Minibinder variants against a Bacillales B3/B4 tRNA-binding domain-containing protein

Target sequence: MKVQLDPSVSEHLPQFSLGILQYSNASVSDSPKMLQGRINYYVESLRLDHDTANLTEIEGIREWRACFKQVGIDPSRYRPSSEALLRRLLQGSPFFWINSAVDVNNFFSVLHTLPFGIYDVNHLAGDITCRLGHAEDVYEGLNGREVNMEGKLLLADGNGAFGSPIVDSKRSCVTEQSRALLQVIFFHEKMEPSKKKEIVGSVGRMFTEINGGELTHSSIVTA

Starting binder, 63 residues: DKYELISKAIYAASSEDYLESLIEAAKEDGNEEILELLDKAKAMSHDEQFDYLDEVVVIWLRQ

Folding the sequences together gives this model.
């Protein structure tokens, strides 16, 4: 599958890019206790170092709020998924365990302060475009509620919108039956190219260490 | 079951659907105390709601 940026995105965000990773033969399960322990340890260190009052001093949080404003998304009504997760953890919420693919993906989002998406490739059709949503762009969220994606940054395949830096869709969600996975890193406009490459490399290594399988593709997609 | 209800509702937490997702979960749990707390969020701005709702989740988990 090919992933590309639509001109509607690059016109508003000329320095925007995506990290793309594809995996085959992954073995998704309940997260191992060692992974849970590592994540919990990191969350405790995060709580010692930050509170919600100064979270916007973190580059990833600040710059993704700026990205939302530049494309016309009101950051007081919608949050980048990474910020929402970080704020809940700092307020005292536990890290919720879903499965080994989702959990390590959410860990990367916390670690790198960037939105991360993980999707089951068997539920995707054709090539993928990152674009702004149109009036007809809707999908069912993981809680069963319809999500209106008009005017919002999203990922679409041949069947329409399926993911975003806001919320996941039920259609593309990863389960214990999933084997082939697409992972998308939503980089903001201030990322150094070498840092993006470093993140993609480290994410691919840790993901396969936890979930097995093979990293079959990695790239950075630019405008 | 409370953990599962909250976990499912939290997946919508990045959007304006967060309040309604928590209300649906609290109704399913039959938790009138949480429903009263969630009702107070209706008068808040969306930015204030996000932080308040995260606090309500912590209260709920501690019950």
């Amino acid at each position: 599958m090919k992933v590309q940026l639509d001109p509607s995105v690059s016109e508003h965000l000329p320095q925007f890019s995506l990290g793309i990773l594809q995996y085959s033969n992954a073995s998704v399960s309940d997260s191992p206790k060692m992974l849970q322990g590592r994540i919990n340890y990191y969350v405790e260190s995060l709580r010692l170092d930050h509170d919600t009052a100064n979270l916007t001093e973190i580059e990833g949080i600040r710059e993704w709020r700026a990205c939302f404003k530049q494309v016309g998304i009101d950051p007081s009504r919608y949050r980048p998924s990474s910020e929402a997760l970080l704020r809940r953890l700092l307020q005292g919420s536990p890290f919720f365990w879903i499965n080994s693919a989702v959990d390590v993906n959410n860990f990367f989002s916390v670690l790198h302060t960037l939105p991360f998406g993980i999707y089951d490739v068997n539920h995707l059709a054709g090539d993928i475009t990152c674009r702004l949503g149109h009036a007809e762009d809707v999908y069912e969220g993981l809680n069963g509620r319809e999500v209106n994606m008009e005017g919002k940054l999203l990922l679409a395949d041949g069947n329409g919108a399926f993911g975003s830096p806001i919320v996941d869709s039920k259609r593309s969600c990863v389960t214990e039956q999933s084997r082939a996975l697409l992972q998308v890193i939503f980089f903001h406009e201030k990322m150094e190219p070498s840092k993006k490459k470093e993140i993609v490399g480290s994410v691919g290594r840790m993901f396969t260490e936890i979930n097995g399988g093979e990293l079959t593709h990695s790239s950075i997609v630019t405008a | 079951d409370k953990y599962e209800l909250i976990s499912k509702a939290i997946y919508a937490a990045s959007s304006e659907d967060y309040l309604e997702s928590l209300i649906e979960a609290a109704k399913e749990d039959g938790n009138e105390e949480i429903l009263e707390l969630l009702d107070k969020a209706k008068a808040m701005s969306h930015d204030e709601q996000f932080d308040y709702l995260d606090e309500v989740v912590v209260i709920w988990l501690r019950q």

The site on this B3/B4 protein consisted mostly of loops. It included an arginine-rich stretch (Arg77, Arg79, Arg87, Arg88), a nonpolar patch around Phe96, and a region spanning Leu142 to Arg145. The binder met it with helices 1, 2 and 4 and the loop after helix 1. Unless marked otherwise, residues numbered up to 63 are the binder's and higher ones the target's. All structures and outcomes here were computed rather than measured, and real binding may differ.

The first swap, F50S, replaced a helix 4 phenylalanine that lay against the target's Arg77 and Arg79. It appeared to impair predicted binding, and the starting design remained the current lead. Ser50 only grazed Arg79, probably because serine is too short to cover the arginine side chains as a ring can.

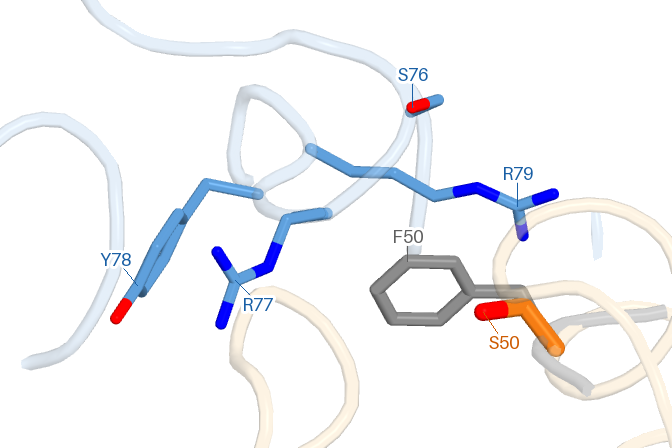
F50S beside target residues Ser76 to Arg79, with the old side chain gray, the new one orange and the target's residues blue. Dashes in these pictures mark polar contacts in a single prediction; the text counts only contacts that most of the models share.

S7K changed a helix 1 serine that rested on the target's Phe96. The prediction suggested a more potent binder, and this variant became the current lead. Lys7 kept the Phe96 contact and added a hydrogen bond to the Trp97 backbone, while the salt bridge to Arg79 passed from the binder's Asp51 to Asp54. Lysine's long chain likely let it lie along the ring and still reach the backbone with its amine.

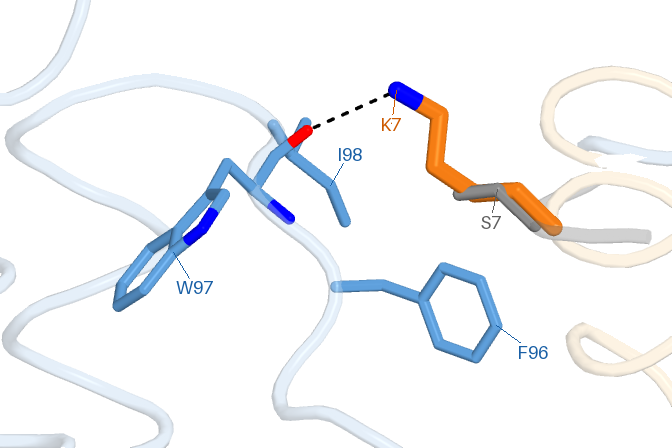
S7K with the target's Phe96, Trp97 and Ile98.

E24K and D51H came together. Glu24 in helix 2 had formed a salt bridge with the target's Arg145, and Asp51 in helix 4 a backbone hydrogen bond to Gln91. The computed verdict was strongly detrimental, and neither swap was kept. The binder could not be placed reliably, so there were no contacts to interpret. Removing acids from a binder facing so many arginines may have been costly, but neither swap was tested alone.

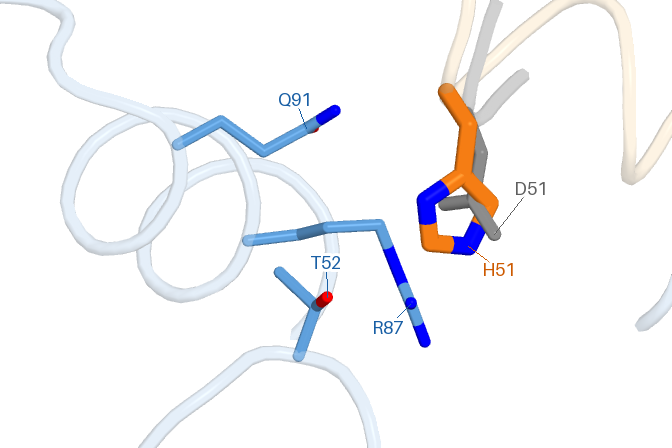
D51H with the target's Thr52, Arg87 and Gln91.

K7M replaced the lysine that touched the target's Phe96 and bonded to the Trp97 backbone. When introduced into the current lead, it greatly impaired modelled binding, so Lys7 stayed. Met7 still touched Phe96 but made no hydrogen bond, and the binder's Ile6 lost contact with that ring. Since methionine is nearly as long as lysine, the charged tip was probably what mattered.

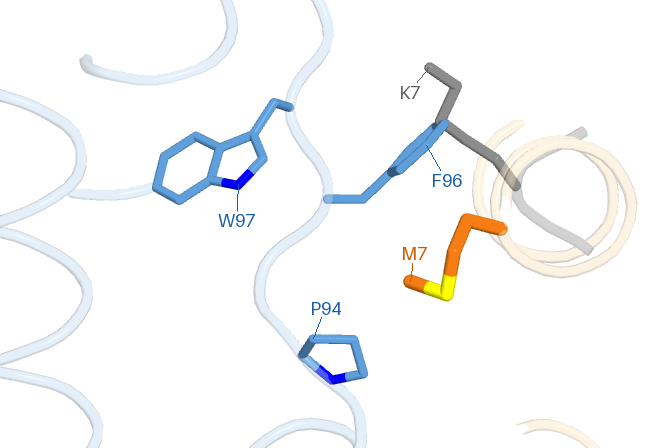
K7M with the target's Pro94, Phe96 and Trp97.

F50Y added a hydroxyl to the ring that now sat against the target's Arg77, Tyr78 and Arg79. In a word, the prediction was neutral, and Phe50 was retained. Tyr50 lay against both arginines and hydrogen-bonded to the Arg77 backbone, while the binder's His46 lost its bond to Arg77. The ring seemed to do the same job, with polar gains and losses cancelling.

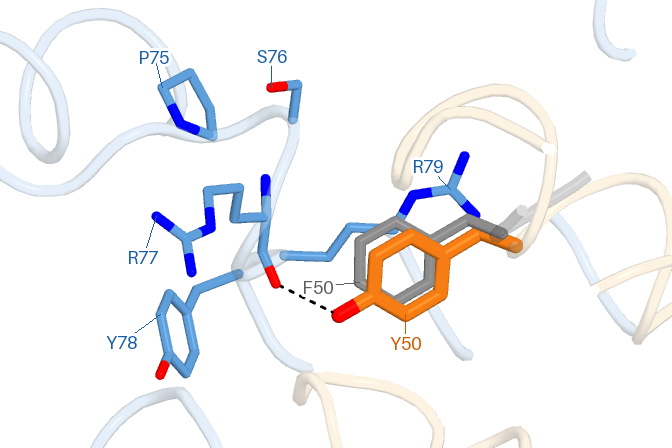
F50Y with target residues Pro75 to Arg79.

The next variant combined E16I and L61F. Glu16 in helix 2 had held the target's Arg77 through a salt bridge and a backbone hydrogen bond, and also bonded to Tyr78. Leu61 in helix 4 had touched Pro94 and Phe96. The pair was rated neutral for predicted binding and was set aside. Ile16 kept the backbone bond and leaned on Arg77 and Tyr78, Phe61 kept leucine's partners, and Asp51 gained a salt bridge with Arg87. These contacts may have offset the lost polar ones.

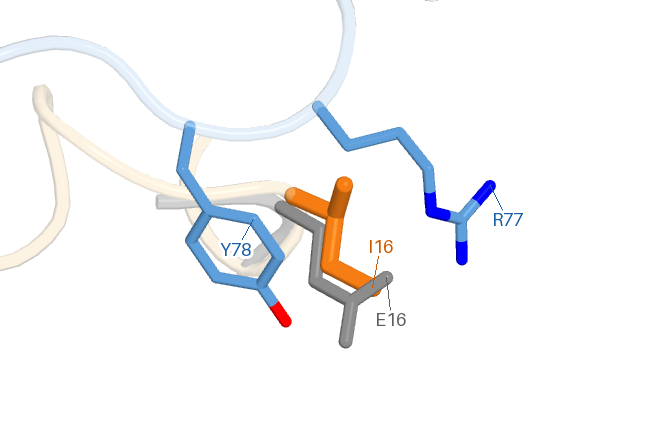
E16I with the target's Arg77 and Tyr78.

D54N removed the charge from a helix 4 aspartate that paired with the target's Arg79 and touched Arg88. It appeared to improve computed binding and joined S7K in the current lead. Asn54 stayed against Arg88 and hydrogen-bonded to Gln91. Elsewhere, the binder's Phe50 shifted from Arg77 toward Ala84 and Arg87, and Asp17 gained a salt bridge with Arg145. The amide may have seated helix 4 better against the target's helix.

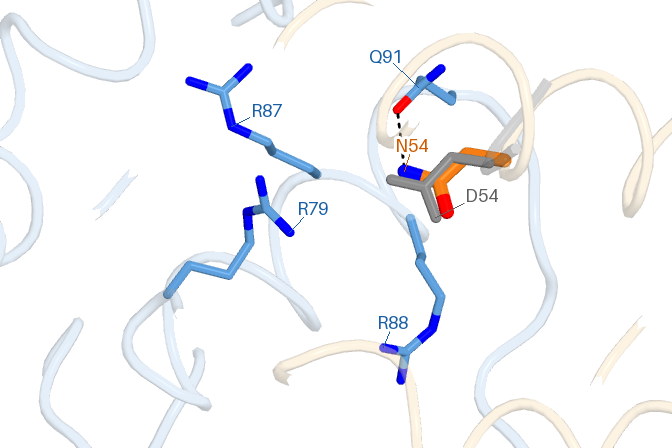
D54N with the target's Arg79, Arg87, Arg88 and Gln91.

S14E altered a loop serine that hydrogen-bonded to the backbones of the target's Arg79 and Ile166. The variant was expected to be about as potent as the current lead and was not adopted. Glu14 touched Ile166 but lost those bonds, while the binder's Asp47 gained a salt bridge with Arg79, perhaps in compensation.

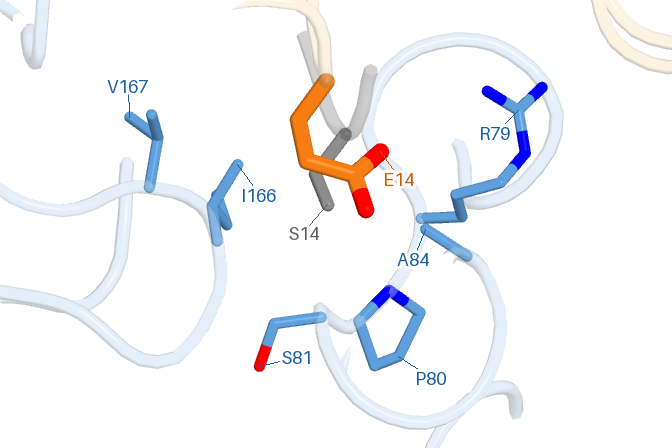
S14E with target residues including Arg79, Ile166 and Val167.

A12N enlarged a loop alanine that only brushed the target's Asn143. The modelled effect was inconsequential, and Ala12 stayed. Asn12 reached Leu142 and Asn143, but the binder's Ser14 let go of Arg79 and Ile166. The loop seemed to trade one attachment for another.

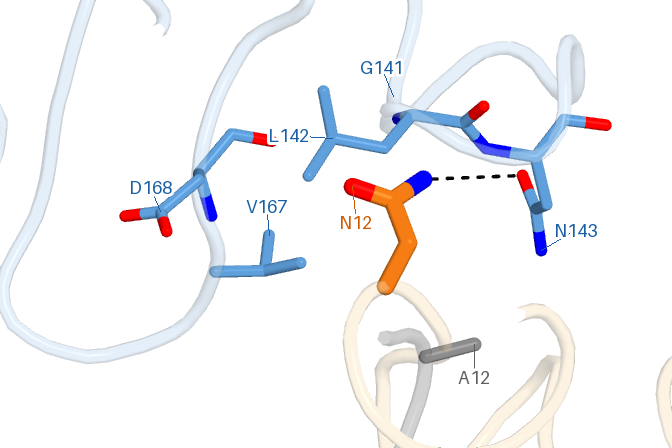
A12N with target residues including Leu142, Asn143 and Val167.

V58L lengthened a helix 4 side chain lying over the target's Gly92 and Ser93. In this binder it had essentially no effect on predicted binding, and it was not carried forward. Leu58 met the same residues, suggesting that this stretch of loop offered little more to a larger group.

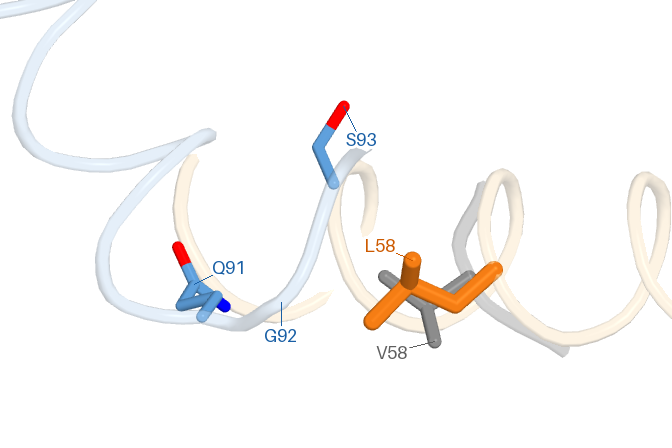
V58L with the target's Gln91, Gly92 and Ser93.

I10T and Y11R were made together where helix 1 runs into the loop. Ile10 had touched the target's Arg88, and Tyr11 its Ile98 and Leu142. The one-word summary of the prediction was better, and both swaps entered the current lead. Thr10 and Arg11 kept the same partners, so the contacts did not explain the gain, and neither swap could be credited alone.

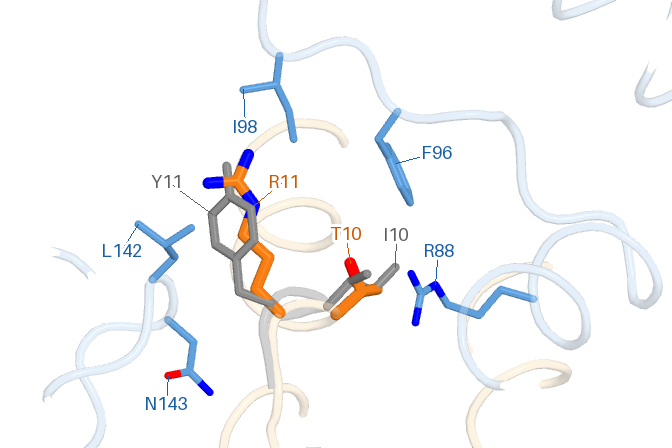
I10T and Y11R with the target's Arg88, Phe96, Ile98, Leu142 and Asn143.

F50Y was tried again, with Phe50 now resting on the target's Arg79, Ala84 and Arg87. The verdict for computed binding was neutral, leaving the current lead unchanged. Tyr50 kept those contacts and added hydrogen bonds to Arg88 and the Ala84 backbone. Such bonds may only have repaid the cost of taking the hydroxyl out of water.

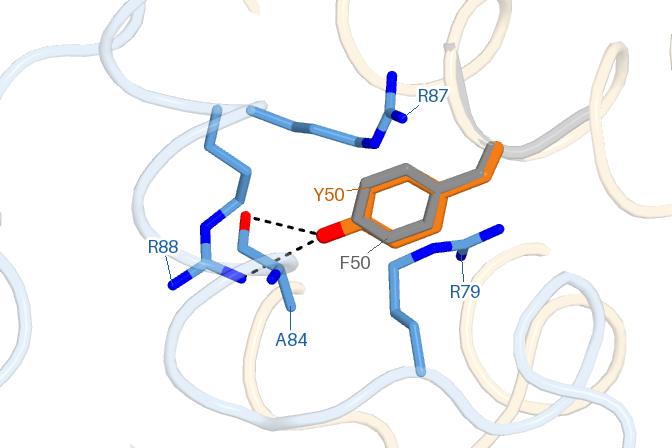
F50Y with the target's Arg79, Ala84, Arg87 and Arg88.

K7F was paired with S14R. Lys7 had engaged the target's Phe96 and the Trp97 backbone, and Ser14 by now lay against Tyr78. The pair appeared to impair predicted binding severely and was dropped. Phe7 touched Phe96 and Ile98 without the backbone bond, while Arg14 stayed on Tyr78 and brought its positive charge near Arg77. The missing bond echoed K7M, though repulsion could also have contributed.

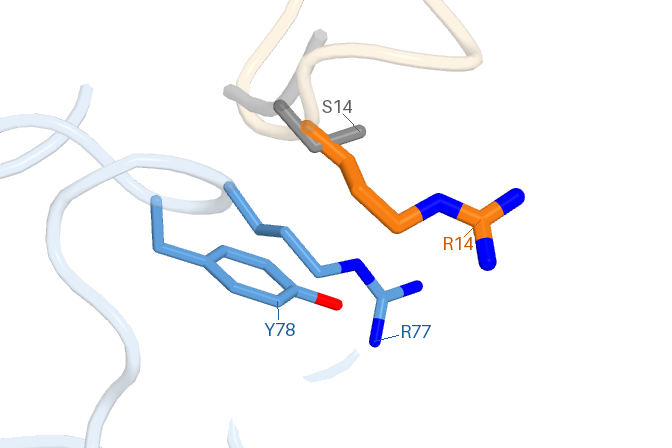
S14R with the target's Arg77 and Tyr78.

D17R reversed the charge of a helix 2 aspartate that hydrogen-bonded to the target's Asn143 and formed a salt bridge with Arg145. Modelling suggested a less potent binder, so Asp17 was kept. Arg17 bonded to the Glu146 backbone instead, and the binder's Glu20 picked up a salt bridge with Arg145. That apparently did not replace an acid able to engage both Asn143 and Arg145.

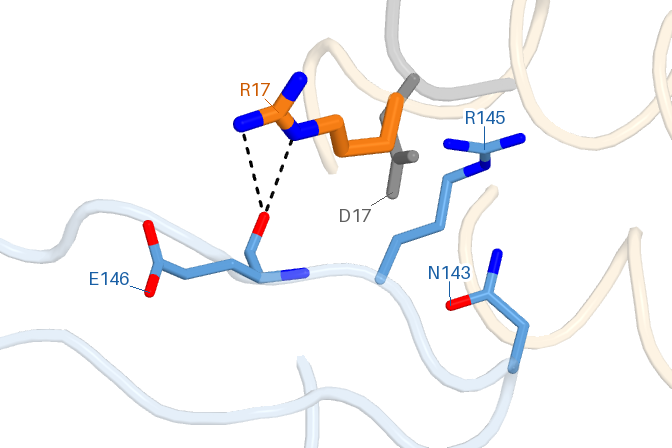
D17R with the target's Asn143, Arg145 and Glu146.

Y3E replaced a helix 1 tyrosine that leaned on the target's Phe96. The predicted effect was inconsequential, and Tyr3 remained. Glu3 still touched Phe96, and the binder's Leu61 gained contact with it, so an aromatic ring seemed dispensable at position 3.

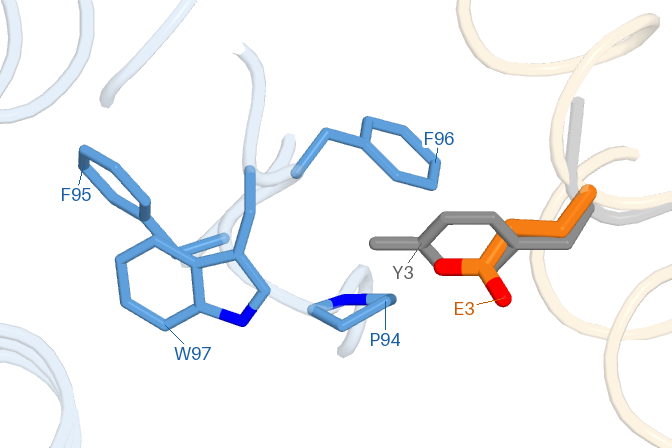
Y3E with target residues Pro94 to Trp97.

The best design overall carried S7K, I10T, Y11R and D54N. It ranked far above the start in predicted binding, and its interface was modelled with confidence.

Final sequence: DKYELIKKATRAASSEDYLESLIEAAKEDGNEEILELLDKAKAMSHDEQFDYLNEVVVIWLRQ

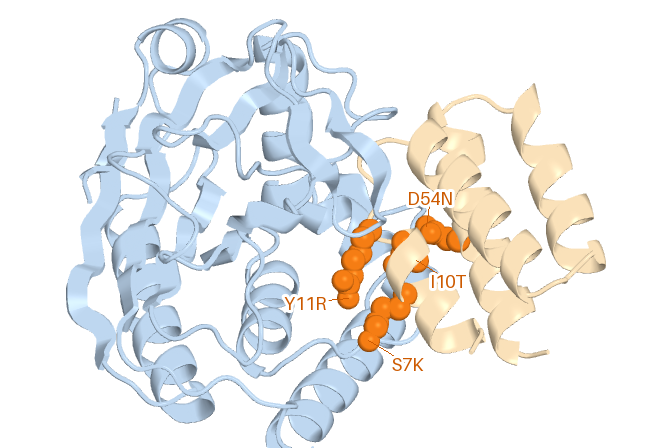
The whole final complex, with the target pale blue, the binder pale orange and the side chains that differ from the start as orange spheres.

On helix 1, the predictions favored lysine at binder position 7, where it could lie on the target's Phe96 and bond to the Trp97 backbone, along with Thr10 and the adjoining Arg11 as a pair. On helix 4 they favored an aromatic ring at 50, either phenylalanine or tyrosine, against the arginine-rich stretch, and asparagine over aspartate at 54, beside Gln91. On helix 2 they favored aspartate at 17, facing Asn143 and Arg145. Binder positions 3, 12, 16, 58 and 61 tolerated the swaps tried, and 14 accepted glutamate.

The predictions disfavored serine at 50 and a purely nonpolar side chain at 7. They also argued against placing basic residues near the target's arginines, most directly at 17 and less certainly at 14, 24 and 51, where such swaps came only in pairs.